Researcher: The target is a DUF4238 domain-containing protein from Streptococcus.
Target sequence: MEKLSKVLVDKIWLIYFNNSSVPFITSDSPVVMYNFIRNSVSYADNGVGRDDTFIYYPLSSKILIKIVPRNFWGGNMKNLNNTLGFLSKADTSFINLVNDVQVRHAEKQVFVHPDFRDYLKTISST
Starting minibinder: SIYALIKLSNKIMMKLIKLLMKLAEKYEKAEEKDDDDDDDDEDEEIKFSDEELEEIFDLLKDVVIIQLGIQFAIQKSNN

Structure prediction before any mutation:
């Protein structure tokens, strides 16, 4: 099997720790390929090996995995290492984007930590 | 089987989350001490060995691969 593992290893992996009051949510299909050019979560528009595809995988309300193609920014991205990031109130727009991607990609259900159940009311308006 | 993949993913995820919470805790401690006049010993609390980080990323890669495999299998059965 040609390798999903080989393609993924060659990407840039970002771990984000969420210190804000806005949670990450998950779904019954939580690993989402997101085409940031087309703003699409459709499998028809996405591919693990595509240069226009981010991968978002929230592990909990506090932890997000973002995987970025090395060719996204040209040659400069070839030398970037895997890295860590911390999110705060200033990053609410990014967190809401990731949660929107989760909702759009979900098969049947989205999941939110019980402490943040009121958050679901804010995303139903979008 | 998809069930076997789900069980493997859950086992790896449990180990991964423990390591990630330790990592986050070390960063939280480092931020609390920015205004203190404490010394070089505080710097050791924010250091992560290359081996610890490599283990975390290896587990992450395994979990993502397994979870994508599950999701692709479900997607194909729906078509």
């Amino acid at each position: 099997m040609e390798k999903l593992s080989k393609v993924l290893v060659d990407k840039i992996w970002l771990i984000y720790f969420n210190n804000s009051s806005v949670p990450f949510i998950t779904s019954d299909s939580p690993v989402v390929m997101y085409n940031f050019i087309r703003n699409s979560v459709s499998y028809a528009d996405n591919g693990v090996g595509r240069d226009d595809t981010f991968i978002y995988y929230p592990l909990s309300s506090k932890i997000l995995i973002k995987i970025v193609p090395r060719n996204f920014w040209g040659g400069n991205m070839k030398n970037l290492n895997n890295t860590l990031g911390f999110l705060s109130k200033a990053d609410t727009s990014f967190i809401n984007l990731v949660n929107d991607v989760q909702v759009r990609h979900a098969e049947k259900q989205v999941f939110v930590h019980p402490d943040f159940r009121d958050y679901l009311k804010t995303i139903s308006s979008t | 089987s998809i069930y076997a993949l789900i069980k493997l993913s859950n086992k790896i995820m449990m180990k991964l989350i423990k390591l990630l919470m330790k990592l986050a805790e070390k960063y939280e401690k480092a931020e609390e001490k920015d205004d203190d006049d404490d010394d070089d010993d505080e710097d050791e609390e924010i250091k992560f060995s290359d081996e610890e980080l490599e283990e975390i990323f290896d587990l992450l890669k395994d979990v993502v691969i397994i979870q994508l495999g599950i999701q692709f299998a479900i997607q194909k059965s729906n078509n």

Modeller: Every structure here, and every verdict on binding, is computed rather than measured.

Researcher: The first variant has binder swaps G69->V and Q75->F, both in helix 2. G69 has no steady contact, and Q75 rests on target Y43. How do they affect affinity?

Modeller: Predicted affinity increases, making this the baseline. V69 reaches target M1, and F75 stays on Y43. Added nonpolar contact and a ring-on-ring pairing could each help.

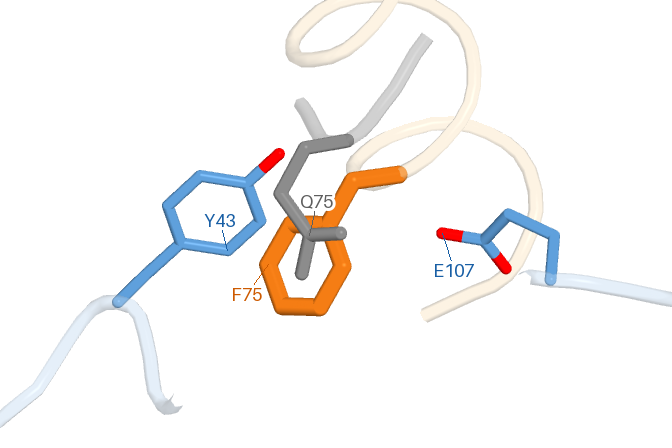
Q75->F near target Y43 and E107, with the old side chain gray, the new one orange and target residues blue. These views use one predicted model apiece and draw its polar contacts as dashes; a bond that most other predictions lack is treated as absent in the text.

Researcher: Would M13->K with I65->T raise or lower binding? M13, in helix 1, touches target Y57 and L59; binder I65, in helix 2, touches target M1 and S5.

Modeller: Raise it, by the prediction, so both swaps join the baseline. K13 keeps only L59, while T65 adds target L4. Binder L16 and M21 gain target L59 and I63, so helix 1 may seat better, though neither swap is isolated.

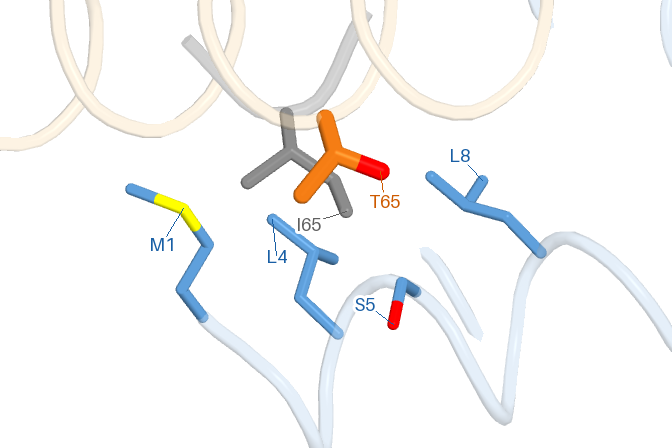
I65->T beside target M1, L4, S5 and L8.

Researcher: Do L23->M and F75->L push affinity up or down? L23, in helix 1, now has no steady partner, and F75 lies on target Y43.

Modeller: Neither direction, the predictions suggest, and the baseline stands. M23 reaches target F86, and L75 keeps Y43, so an aromatic ring at 75 seems optional.

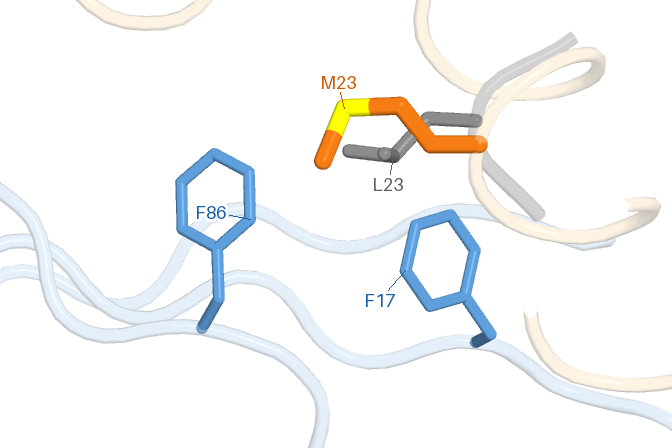
L23->M near target F17 and F86.

Researcher: Describe how a variant with L60->I and F75->M binds. L60, in helix 2, sits against target W13 and I65, and F75 against Y43.

Modeller: It is predicted to bind more weakly than the baseline and is dropped. I60 adds target I15 and M75 keeps Y43, but binder V64 trades target W13 for L8. Isoleucine's branch near the backbone may disturb the fit, or flexible methionine may hold Y43 less well.

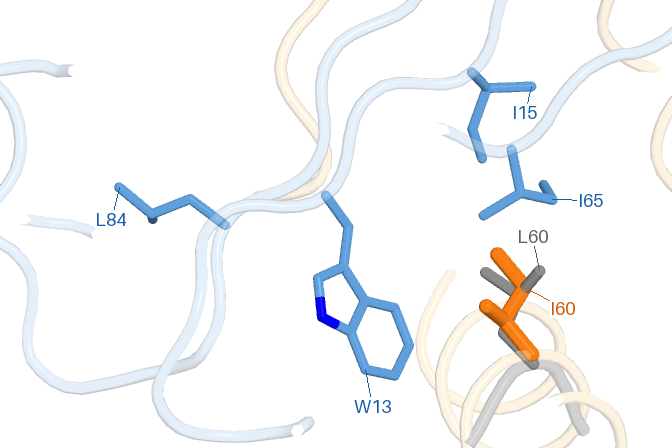
L60->I among target W13, I15, I65 and L84.

Researcher: Explain briefly how I17->V and K61->L change binding. I17, in helix 1, contacts target L59; K61, in helix 2, contacts target V9.

Modeller: They leave predicted binding as is, so neither is kept. V17 retains L59, and L61 spreads across target S5, L8, V9 and W13. Binder L20 loses target F17 and T65 loses S5, perhaps offsetting that gain.

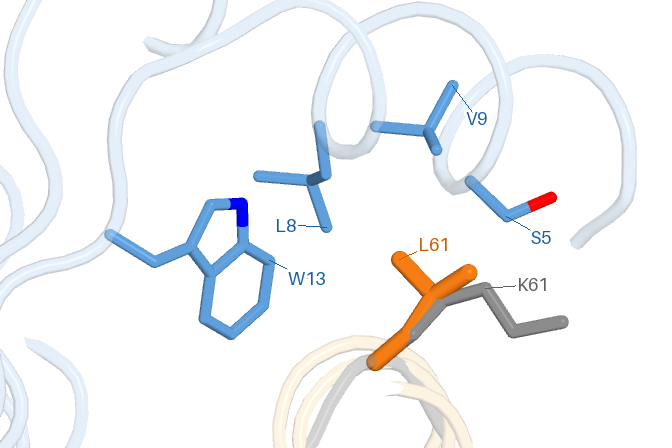
K61->L against target S5, L8, V9 and W13.

Researcher: Are L68->I and F72->R, in helix 2, an improvement or a liability? L68 meets target L4, L8 and V31; F72 meets target M33, A44, D45 and V48.

Modeller: Neither; the pair is modelled as neutral and left aside. I68 loses L8. R72 gives up the nonpolar contacts but forms a salt bridge with D45 and a hydrogen bond to its backbone, which plausibly compensates.

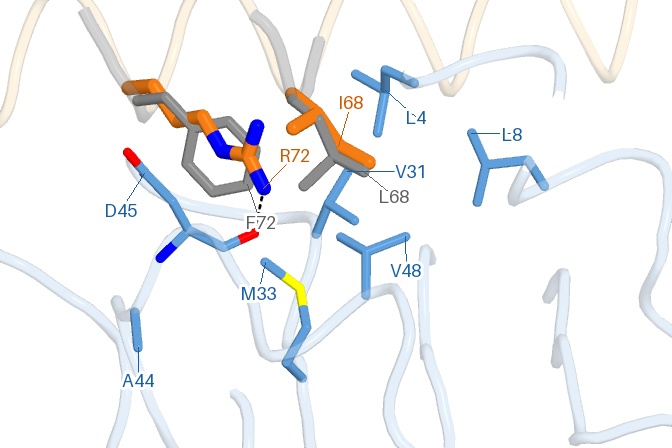
F72->R and L68->I near target L4, L8, V31, M33, A44, D45 and V48.

Researcher: Evaluate F57->Y with K61->E. F57, in helix 2, lies against target V9, W13 and T83, and K61 against V9.

Modeller: There is no discernible effect on predicted affinity, and the baseline stays. Y57 on the binder exchanges its packing for a hydrogen bond to the backbone of target M77. E61 keeps V9 and hydrogen-bonds to target S5. The polar gains may merely balance the lost packing.

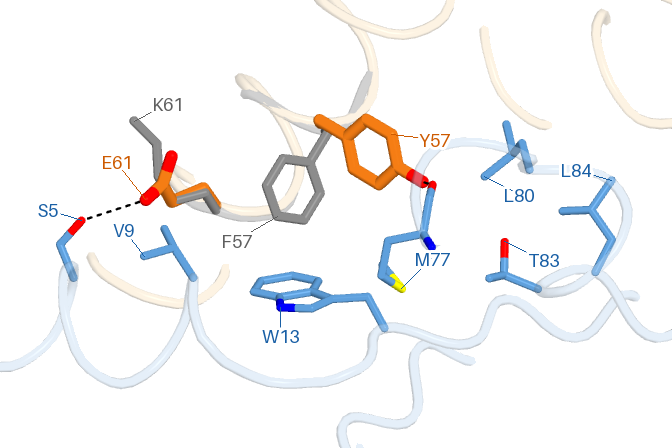
F57->Y and K61->E near target S5, V9, W13, M77 and T83.

Researcher: Would you expect L23->Q and L60->W to raise or lower binding? L23 lacks a steady contact, and L60 touches target W13 and I65.

Modeller: Lower it sharply, according to the model, so both are discarded. Q23 finds no steady partner either. W60 adds target L14 and I15, while binder F57 loses target T83. Tryptophan is probably too bulky here, although polar glutamine could share the cost.

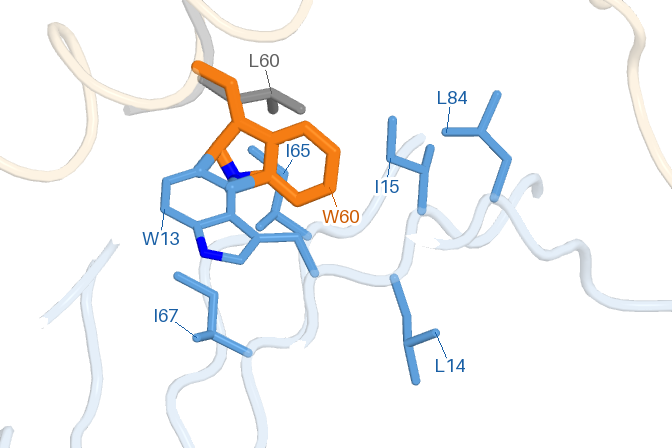
L60->W among target W13, L14, I15 and I65.

Researcher: What's your opinion of L16->I with L23->G, both in helix 1? L16 leans on target L59, and L23 has no lasting partner.

Modeller: Predicted affinity moves neither up nor down, and the baseline holds. I16 only grazes L59, and G23 makes no steady contact. Losing the side chain at 23 is tolerated, suggesting that leucine contributes little there.

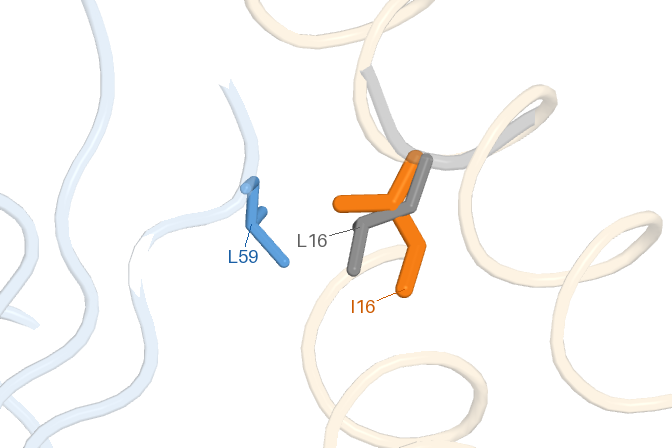
L16->I next to target L59.

Researcher: How does a variant with F57->A and N78->Q compare? F57 covers target V9, W13 and T83; N78, at the end of helix 2, brushes target E107.

Modeller: It is expected to bind much as the baseline does, and isn't adopted. A57 touches only target M77, and Q78 still just brushes E107. Despite its contacts, the ring at 57 appears dispensable.

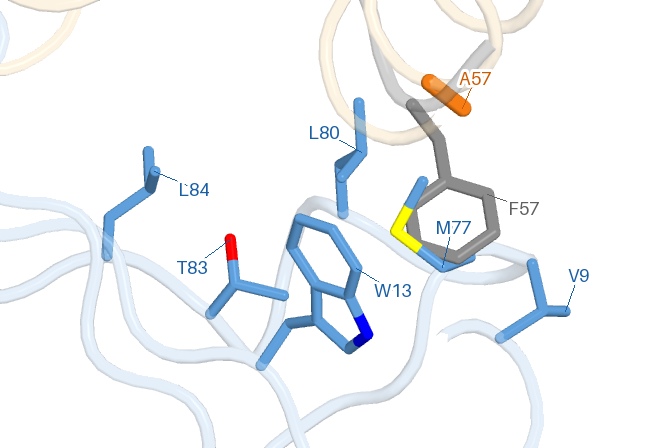
F57->A near target V9, W13, M77 and T83.

Researcher: What do D50->L and E54->M do to binding? Both positions are early in helix 2, without steady target contacts.

Modeller: Computed binding is unchanged, so the baseline remains. Neither new side chain settles on the target, and hydrophobic groups presumably offer little without a surface to bury against.

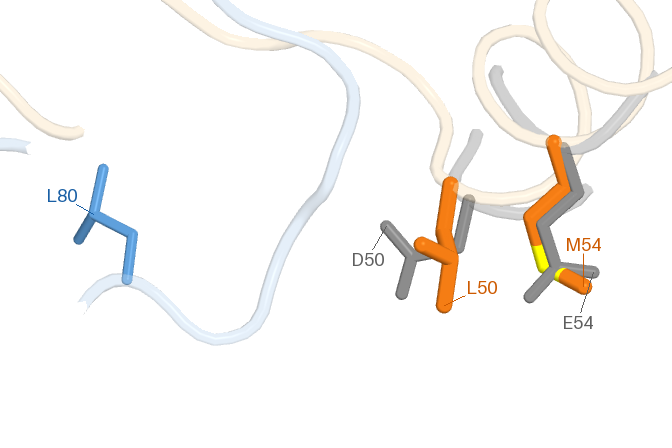
D50->L and E54->M, with target L80.

Researcher: Do L20->F and Q71->T help or hurt? L20, in helix 1, sits on target I15, F17 and I63. Q71, in helix 2, touches target S29 and V31 and hydrogen-bonds to the V31 backbone.

Modeller: They are a major predicted liability and are rejected. F20 adds target L59, but binder K13, L16 and I17 all lose it. T71 contacts target Y43 instead, without the hydrogen bond. The ring may displace helix 1, and threonine is probably too short to reach V31.

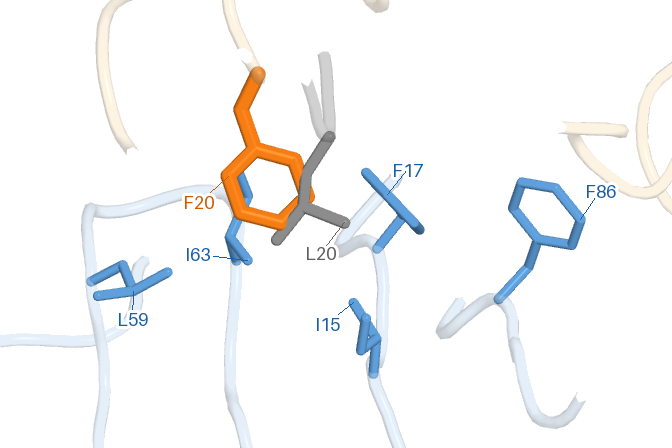
L20->F among target I15, F17, L59 and I63.

Researcher: Evaluate L20->M with K61->E. L20 touches target I15, F17 and I63, and K61 touches V9.

Modeller: Predicted affinity decreases, and the baseline is retained. M20 adds target L59 and E61 adds W13, while binder F57 trades target V9 and T83 for I15. Since E61 appeared in a neutral variant, suspicion falls on position 20, where leucine's shape may fit best.

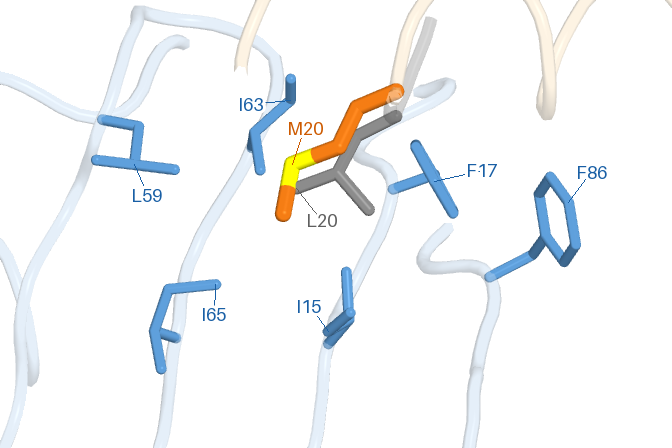
L20->M among target I15, F17, L59 and I63.

Researcher: Should Q67->T and L68->K raise or lower binding? Q67, in helix 2, rests on target P30 and V31, and L68 on L4, L8 and V31.

Modeller: Lower it, the predictions say, so neither carries forward. T67 adds a hydrogen bond to target Y57. K68 swaps L8 for target M33, which binder F72 loses. Placing a charge in this nonpolar patch likely costs more than the new bond returns.

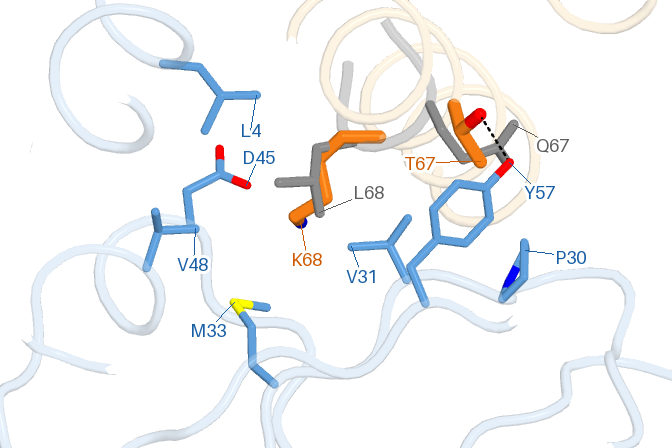
L68->K and Q67->T near target L4, P30, V31, M33 and Y57.

Researcher: Do L23->V and Q67->R move affinity up or down? L23 has no steady contact, and Q67 touches target P30 and V31.

Modeller: Up, as modelled, and this becomes the baseline. V23 packs against target F17 and F86, though binder L20 loses F17. R67 keeps its partners and adds target Y57. Compact valine may nestle between the rings, and arginine's long chain can lie along tyrosine; either could explain the gain.

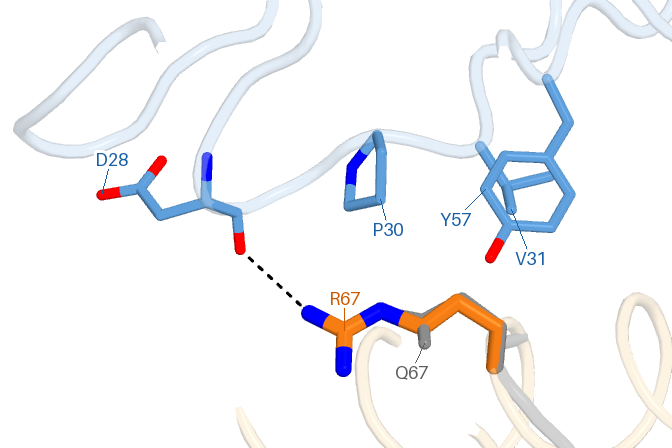
Q67->R near target D28, P30, V31 and Y57.

Researcher: Describe binding with L16->R and Y27->F, both in helix 1. L16 contacts target L59, and Y27 contacts target F86 and S88.

Modeller: It is predicted to be far weaker than the baseline's, so both are dropped. The binder shifts position: R16 only skims target Y57 and L59, and F27 skims F17 and N19. Binder K13 and I17 lose L59, and L20 loses I15. A charge against L59 may unseat the helix, though the missing hydroxyl could also matter.

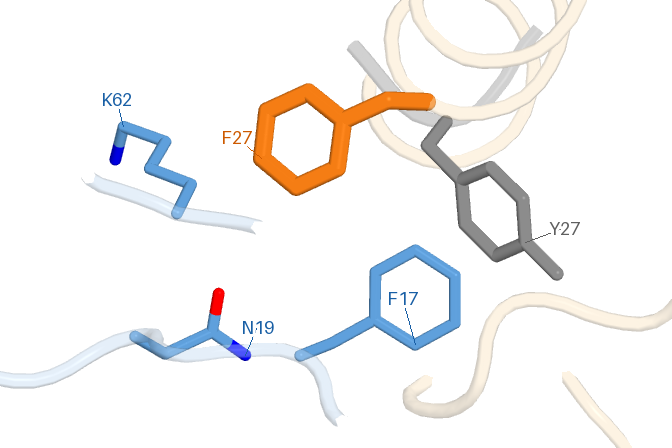
Y27->F near target F17, N19 and K62, with the old binder overlaid on the new pose.

Researcher: Which design is best overall?

Modeller: The one carrying M13->K, L23->V, I65->T, Q67->R, G69->V and Q75->F. Its modelled interface is confident, and it is predicted to bind far better than the start.
Final sequence: SIYALIKLSNKIKMKLIKLLMKVAEKYEKAEEKDDDDDDDDEDEEIKFSDEELEEIFDLLKDVVTIRLVIQFAIFKSNN

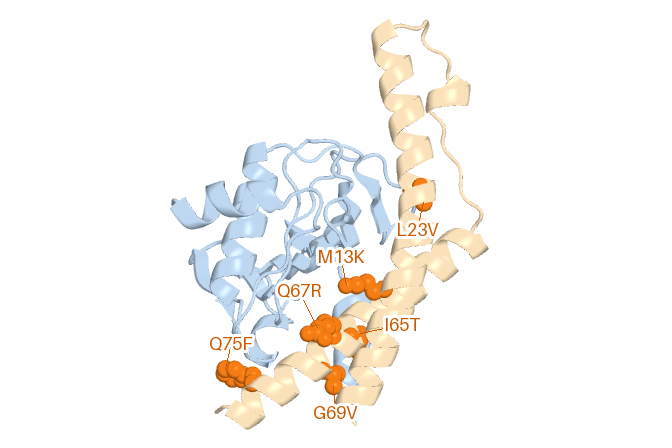
The final complex, with the target pale blue, the binder pale orange and side chains that differ from the start as orange spheres.

Researcher: What does this target want from a binder?

Modeller: The predictions favor well-fitted, mostly nonpolar packing from both helices, though paired swaps leave individual credit uncertain. In helix 1, that means aliphatic residues at 16 and 17 on target L59, leucine at 20 on I15 and I63, and valine at 23 and tyrosine at 27 by F86.

In helix 2, they favor L60 and V64 on target W13, an aliphatic residue at 68 on L4 and V31, and Q71 bonding to the V31 backbone. The best design also has T65 and V69 by target M1, R67 on target Y57, and F75 on Y43. Position 72 accepts nonpolar packing or a salt bridge to target D45, and 57 and 61 are permissive.

They argue against large rings at 20 or 60, positive charge at 16 or 68, and shortening Q71. Extra contacts alone often bring no predicted gain.